Lecture notes: a nanobody against a VOC family protein

The target is a VOC (vicinal oxygen chelate) family protein, possibly one domain of it. The site is a mixed surface. Strands and loops bring together exposed tryptophan and phenylalanine rings, a methionine, several threonines and serines, open backbone groups and a few charged side chains. Water must be cleared from the aromatic part, while the polar part needs partners for the hydrogen bonds it gives up. A binder has to serve both at once, with side chains that also fit beside one another.

The binder is a nanobody, a single antibody domain that reaches its target mainly through three loops, CDR1, CDR2 and CDR3. Residues are numbered sequentially along each chain as shown, not by an antibody scheme. All structures and all verdicts on binding here are computed predictions; nothing was measured in a laboratory.

Target sequence: MKAKVKQIECVYIPITNPYESADWYQRNLGLELINPVTEDQVQLRIGDNQAIFLIKTKEKTTLNYIEVGGTEMSALTLEVTNIEEIYYNMKTNGVRIEGINETDGCGDFFEVFDPDGNKISIWGGWK
Starting nanobody: QVQLQESGGGLVQAGGSLRLSCAASGRTFSLNHMAWFRQTPGKEREFVAAIRLATGETLYADSVKGRLTISRGNAKNTVSLQMNVLKPDDTAVYYCAALSLLGSYKEVYWGQGTQVTVSS

The predicted pose of the binder on its target:
Amino acid sequence: MKAKVKQIECVYIPITNPYESADWYQRNLGLELINPVTEDQVQLRIGDNQAIFLIKTKEKTTLNYIEVGGTEMSALTLEVTNIEEIYYNMKTNGVRIEGINETDGCGDFFEVFDPDGNKISIWGGWK
Amino acid sequence: QVQLQESGGGLVQAGGSLRLSCAASGRTFSLNHMAWFRQTPGKEREFVAAIRLATGETLYADSVKGRLTISRGNAKNTVSLQMNVLKPDDTAVYYCAALSLLGSYKEVYWGQGTQVTVSS
């Protein structure tokens, strides 16, 4: 068997309040828990074989980073189904949304911020 | 900035074949996908095919399935569109597109287009 990486197994996102963040991710991104929420972490399923883990940190931090040109970047882009419905649901829930780009055929984009300020890019896929 | 250069358009008889190519240059490190669209006068631009640059995974419009094939080219950030069994209805300007999904580089880039004309 050839030695190589198979896939991303999971992504870890720093958070401060596991119960609040679990509710946010489930309500706004349609993700499902793998296991019950604990005081230290949340485990969310993506598809059949990937996960997002939310990990409580000692000090508040985010995955956001500054690239060499000075722009704050998100570390994740999530492809979603029915991006229009997700957008409206998030807006109704008071989610901070930026960077809206509605394009025919190339898929819509926007960026959102979770309760701790982690920047996440949302893409609707090719139409 | 990313610049796209299409090539390979032209005139071909119905039933014939044509191969389009598109190369991306410039600040290409953030490109995730490349795609082909087409447009006839008076109509909206129509999705044809897309390819995920990292994996080669493809997506096709139903109207072109089985006749048109998108693939990654030999050079980095290059794609081609193999067009077989061409019909007069395939006549259009074909545009290359490139998509970045990376933070502030979340952008769509378009080529100038190349004309494909299929005569009956």

In each trial, changes are made to the incumbent, the best design so far, and the result is compared with it. At the outset the incumbent is the starting nanobody.

1. The first trial combines A35R in CDR1 with S100F and G103Y in CDR3. In the incumbent, Ala35 lies against the target's Trp126. Ser100 is only marginally in touch with the target's Phe109, and Gly103 has equally slight contact with Met73, Ser74, Glu111 and Ser121. The triple variant is less likely to bind, by the model, and the incumbent stays. No trustworthy placement emerges for the new side chains, so their contacts cannot be read. One possible reason is size, since all three replacements are much larger than the residues they replace, but the trial cannot say which one matters.

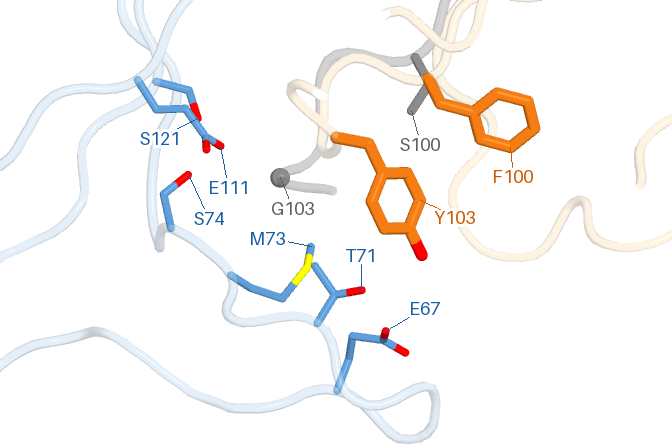
Changes S100F and G103Y, with old side chains gray, new ones orange and target residues blue, including Met73, Ser74 and Glu111. Dashes in these pictures mark polar contacts in a single prediction; a bond that most other predictions lack is treated as absent in the text.

2. The next change is L101M, in CDR3. Leu101 makes a backbone hydrogen bond to the target's Thr77, and its side chain rests against Phe109 and Trp123. The change is predicted to be neutral, and the incumbent is kept. Met101 reproduces every one of those contacts. Leucine and methionine are both hydrophobic and similar in bulk, which probably explains the tie.

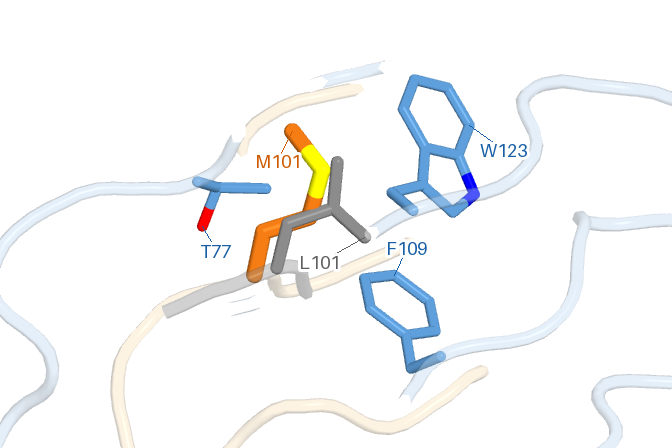
Change L101M beside the target's Thr77, Phe109 and Trp123.

3. Now K106F, also in CDR3. Lys106 lays its chain along the target's Phe109 and makes no other steady contact. The variant scores far above the incumbent and replaces it. Phe106 touches Asn101, Thr103, Phe109 and Trp123. Elsewhere, the binder's Gly103 gains a backbone hydrogen bond to Ser121, and Ser104 bonds to the backbone of Ser74. Two contacts disappear: a hydrogen bond from His33 to Trp126 and a salt bridge from Arg52 to Glu79. The likely reason is that an uncharged aromatic ring suits the neighbouring Phe109 and Trp123 better than a lysine does.

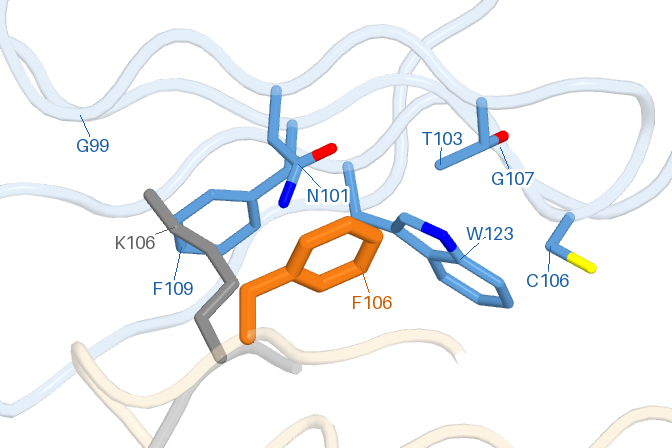
Change K106F among target residues including Asn101, Thr103, Phe109 and Trp123.

4. The same position is changed again, by F106Y, which adds one hydroxyl group to the ring. Phe106 holds the contacts just described. This change is predicted to impair binding, so Phe106 remains in the incumbent. Yet Tyr106 keeps all four of those neighbours and adds hydrogen bonds to Thr103 and to the backbone of Cys106 and Gly107. Two neighbouring binder residues do lose contacts, Val108 with Thr103 and Trp110 with Asp104. The contact list does not settle the matter; perhaps the cost of stripping water from the hydroxyl outweighs the new bonds.

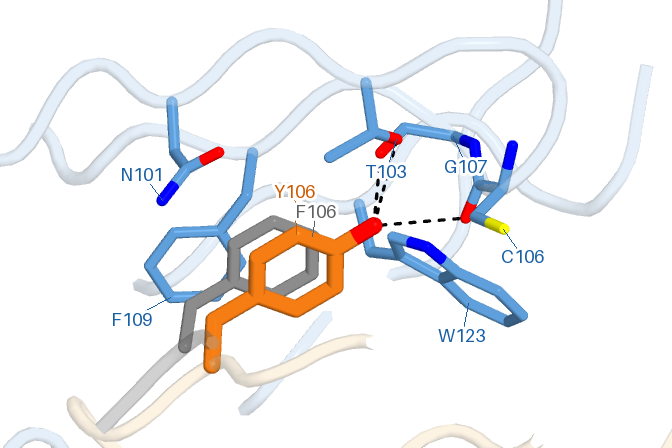
Change F106Y near the target's Thr103, Cys106, Gly107 and Phe109.

5. Two adjacent CDR3 changes come together, L99I and S100T. Leu99 sits against the target's Trp123 and Trp126, while Ser100 has no lasting contact. The pair is predicted to be beneficial, and the variant becomes the incumbent. Ile99 keeps both tryptophans and also reaches Cys106; Thr100 still touches nothing steadily. The added contact at 99 may contribute, but the two changes were not separated.

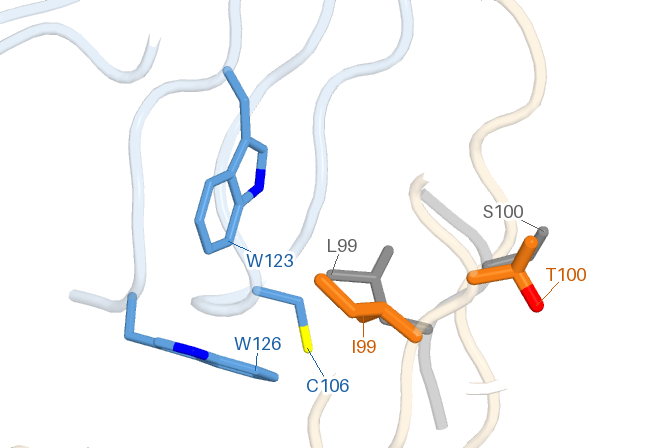
Changes L99I and S100T with the target's Cys106, Trp123 and Trp126.

6. This trial joins A35V to G103Y. Ala35 again faces Trp126, and Gly103 now offers its backbone hydrogen bond to Ser121. The variant scores far below the incumbent, which stands. The model finds no binding arrangement it can trust, so the new contacts are unknown. Both side chains are larger than those they replace, and crowding is a reasonable suspicion at either position.

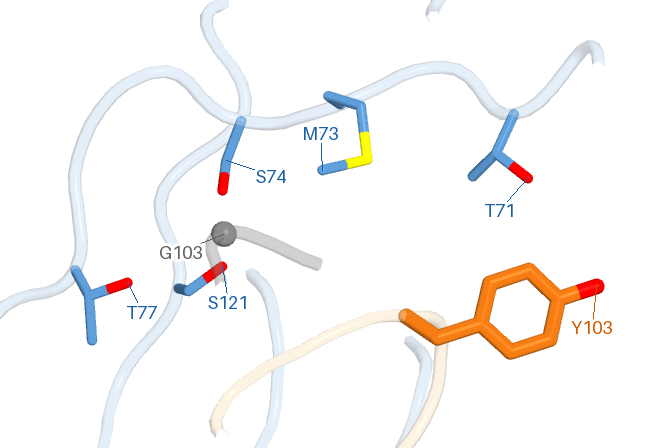
Change G103Y laid onto the earlier design's pose, near the target's Met73, Ser74 and Ser121.

7. L101F is made alone. Leu101 touches Thr77, Phe109 and Trp123. By the model the variant is far less likely to bind, and the incumbent keeps Leu101. Phe101 touches the same three residues, and there are even gains nearby: His33 meets Trp123, and Phe106 forms a backbone hydrogen bond to Asn101. But Gly103 loses its bond to Ser121, and Ser104 loses both Met73 and the backbone of Ser74. A plausible reading is that the bulkier ring fits its own spot only by disturbing the loop beside it.

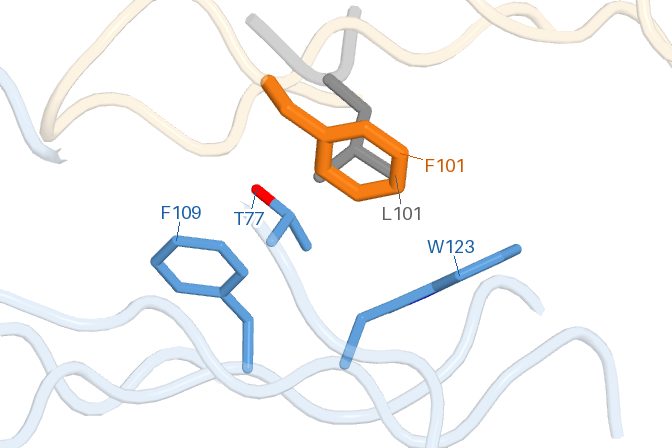
Change L101F facing the target's Thr77, Phe109 and Trp123.

8. A50I in CDR2 is paired with G103L in CDR3. Ala50 rests on Trp126, and Gly103 bonds through its backbone to Ser121. Binding is predicted to be much impaired, and the incumbent is unchanged. The whole binder shifts on the target. Ile50 touches Cys106 and Trp126, whereas Leu103 has only marginal contacts and the Ser121 bond is gone. Arg27 gains a salt bridge with Glu67 and His33 picks up contacts with both tryptophans, but Ala35 and Phe37 come away from Trp126. Added bulk may be forcing the shift, though from which position is unclear.

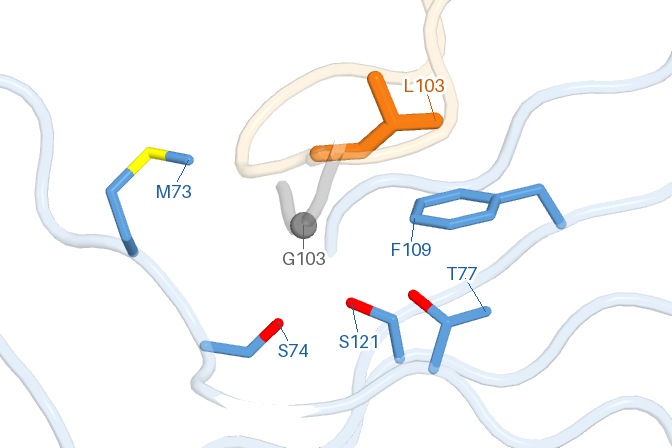
Change G103L near the target's Met73, Ser74, Phe109 and Ser121.

9. Three CDR3 changes are combined: A97K, G103D and F106A. Ala97 just grazes Cys106, Gly103 holds Ser121, and Phe106 covers Asn101, Thr103, Phe109 and Trp123. The result is far below the incumbent, which is retained. The model gives no reliable placement. Losing the aromatic ring at 106 is a likely part of the damage, but the other two changes could share it.

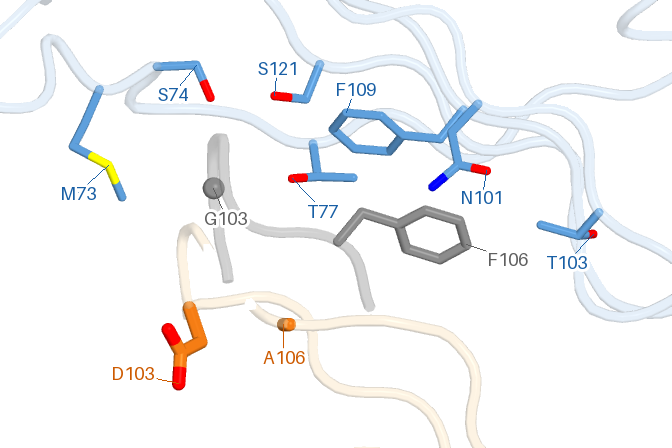
Changes G103D and F106A laid onto the earlier design's pose, near target residues including Thr103, Phe109 and Ser121.

10. Here L101Q, Y105R and F106I arrive together. Leu101 and Phe106 have the contacts already given; Tyr105 hydrogen-bonds to Glu67 and Thr71 and also lies against Met73. The combination is predicted to be strongly deleterious, and the incumbent holds. Again no dependable pose is available to inspect. A polar glutamine in place of a leucine that faces Phe109 and Trp123 is one probable cost among three changes.

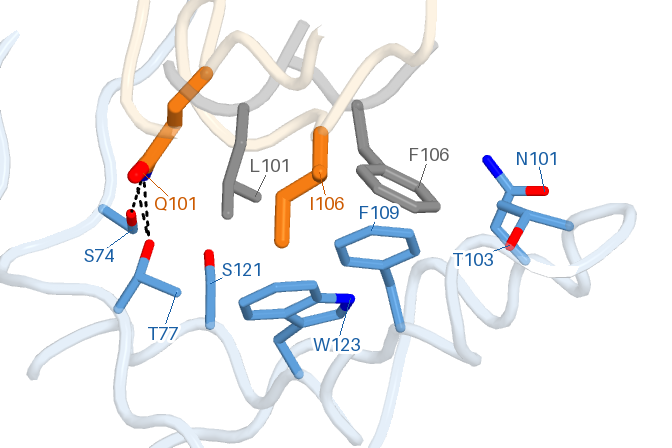
Changes L101Q and F106I near target residues including Thr77, Thr103, Phe109 and Trp123.

11. L59I in CDR2 joins L102F and F106I in CDR3. Leu59 rests on Trp126, Leu102 has slight contact with Met73, and Phe106 is as before. By the model, this variant is much less likely to bind, and it is not carried forward. Ile106 still reaches all four of its old neighbours, Phe102 gains nothing firm, and Ile59 mostly loses Trp126. Leu101 also loses Thr77, and Tyr105 its bond to Glu67, while Ser104 trades the backbone of Ser74 for that of Glu72. Isoleucine at 106 lacks an aromatic ring, which may matter, but the trial does not isolate it.

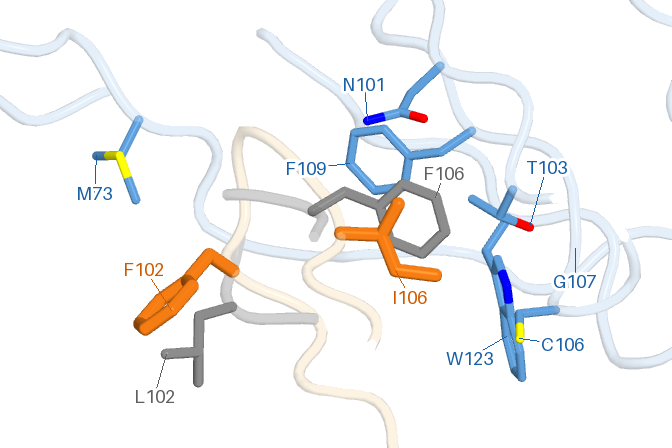
Changes L102F and F106I with target residues including Met73, Thr103, Phe109 and Trp123.

12. The changes are L101H and G103N. Leu101 meets Thr77, Phe109 and Trp123; Gly103 supplies the backbone bond to Ser121. The pair scores far below the incumbent, which continues. His101 finds no steady contact. Asn103 lies against Met73, but the Ser121 bond is lost, as is Tyr105's bond to Thr71. Ser104 changes partners, giving up the backbone of Ser74 for that of Glu72 and adding a backbone bond to Glu111. His33 also gains Trp123. Histidine is more polar than leucine, and the lost hydrophobic contact at 101 probably hurts.

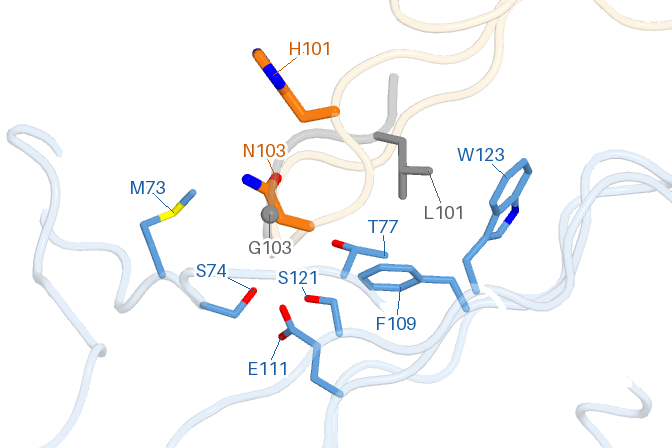
Changes L101H and G103N near target residues including Met73, Phe109, Ser121 and Trp123.

13. E57D, in CDR2, is tried alone. Glu57 has no steady contact with the target. The prediction is no real difference, and the incumbent is kept. Asp57 touches nothing either. The charge is the same and only the length differs, so a neutral result is unsurprising.

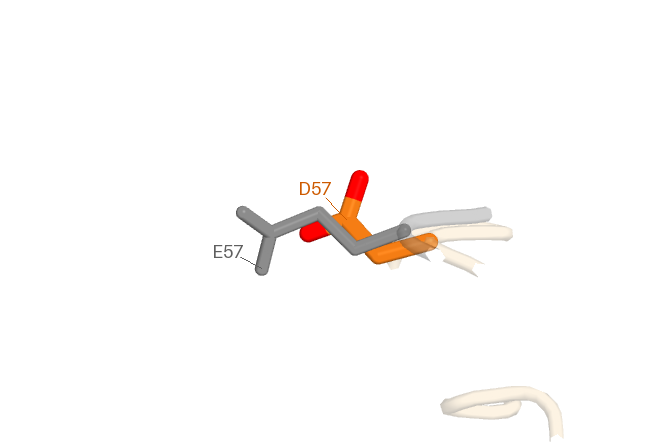
Change E57D, with no target residue close enough to be drawn.

14. A35S, L101D and S104D are combined. Ala35 and Leu101 keep their familiar places. Ser104 lies against Met73 and hydrogen-bonds to the backbone of Ser74 and to Glu111 and Lys119. The variant is predicted to bind far less well, so the incumbent stays. No credible pose is produced. A negative charge at 101, facing Phe109 and Trp123, is a likely burden, though not a proven culprit.

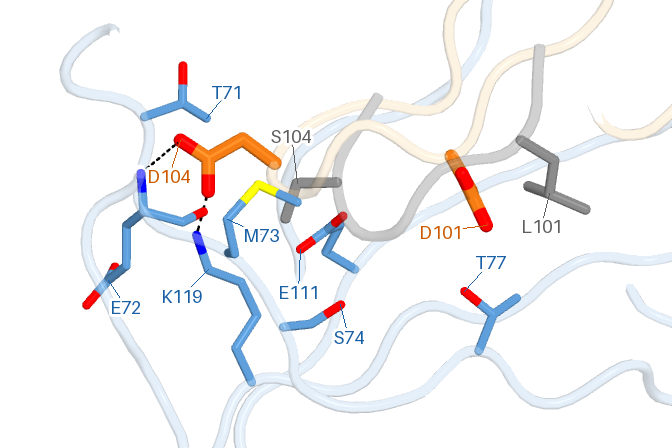
Changes L101D and S104D near target residues including Met73, Ser74, Glu111 and Lys119.

15. Next come I99L, Y105F and F106L. Ile99 touches Cys106, Trp123 and Trp126; Tyr105 and Phe106 are as described above. The trio is predicted to be deleterious, though less severely than the trial before it, and the incumbent remains. Leu99 loses Cys106, and Leu106 loses Trp123. Phe105 still lies against Glu67, Thr71 and Met73 but cannot hydrogen-bond to the first two. That missing hydroxyl is a probable cost, mixed here with the others.

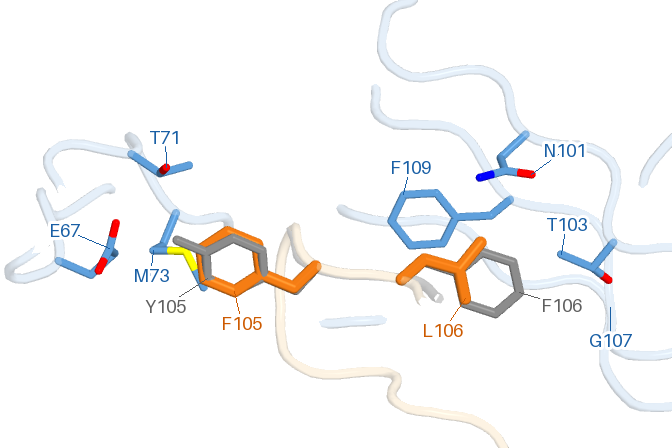
Changes Y105F and F106L near target residues including Glu67, Thr71, Met73 and Phe109.

16. F29S in CDR1 is combined with R52N and E57D in CDR2. None of the three old residues has a steady contact in the incumbent. The variant is more likely to bind, by the model, and takes over as the incumbent. The new residues make no steady contact either. The one listed gain is remote, a hydrogen bond from Ser104 to the backbone of Glu72. The contacts do not explain how these changes bring the improvement. E57D was neutral by itself, so F29S, R52N or the combination probably matters more.

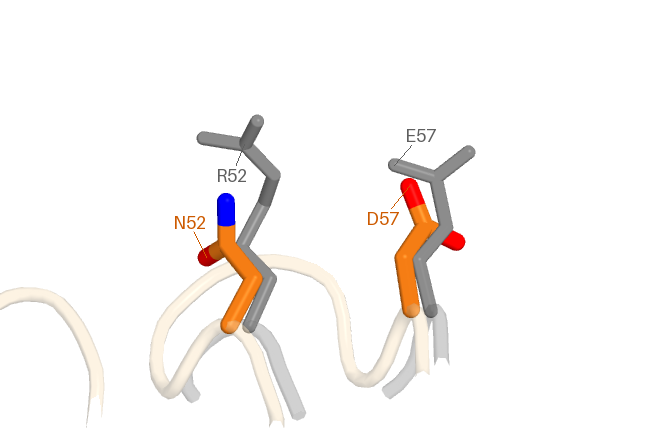
Changes R52N and E57D, with no target residue close enough to be drawn.

17. Three neighbours in CDR3 change: S104I, Y105R and F106M. Ser104 now bonds to the backbone of both Glu72 and Ser74 and to Glu111 and Lys119, besides touching Met73. Tyr105 and Phe106 keep their earlier roles. The outcome is far below the incumbent, which is left as it was. Ile104 touches only Thr71, and Arg105 merely grazes Phe109 and Glu111. Met106 keeps Thr103, Phe109 and Trp123, and adds Cys106 and a backbone bond to Asn101. Leu101 loses Thr77. Isoleucine's side chain cannot hydrogen-bond, so the loss of Ser104's network is a likely contributor.

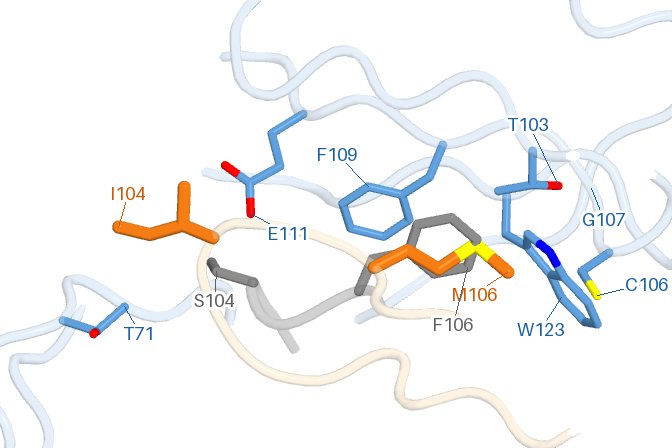
Changes S104I and F106M near target residues including Thr71, Thr103, Phe109 and Glu111.

The overall best is therefore the design from trial 16. It carries F29S, R52N, E57D, L99I, S100T and K106F, and is predicted to bind far better than the starting nanobody.

Final nanobody: QVQLQESGGGLVQAGGSLRLSCAASGRTSSLNHMAWFRQTPGKEREFVAAINLATGDTLYADSVKGRLTISRGNAKNTVSLQMNVLKPDDTAVYYCAAITLLGSYFEVYWGQGTQVTVSS

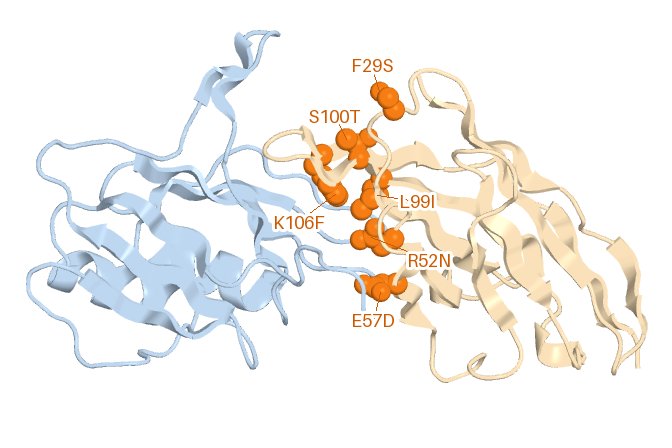
The whole final complex, target pale blue and binder pale orange, with the side chains that differ from the start as orange spheres.

What does this target want from a binder? The predictions favor a CDR3 that divides the work. Position 106 calls for phenylalanine against Phe109 and Trp123: lysine and tyrosine each do worse in direct comparison, while alanine, isoleucine, leucine and methionine appear only within losing combinations. Position 101 wants a flexible hydrophobic chain. Leucine serves, and methionine matched it before Phe106 was in place; phenylalanine alone is far worse, and the polar or charged replacements all sit in losing groups. At 99, isoleucine against the two tryptophans looks favorable, though it was never tested apart from other changes.

The polar side of the site is met by Ser104, with its hydrogen bonds around Glu72, Ser74, Glu111 and Lys119, and by Tyr105, which pairs with Glu67 and Thr71. Replacements at both lost, always in company. Gly103 is best left small, since every larger residue tried there belonged to a losing set, and the same caution covers Ala35 beneath Trp126. Phe37, Phe47, Ala50 and Leu59 complete the cover over that tryptophan; the first two were never varied.

What the predictions advise against is extra bulk where the loop is already tight, polar or charged groups facing Phe109 and Trp123, and trust in contact counts alone. Tyr106 gained hydrogen bonds and still ranked lower, while the changes at 29, 52 and 57 helped as a group without touching the target.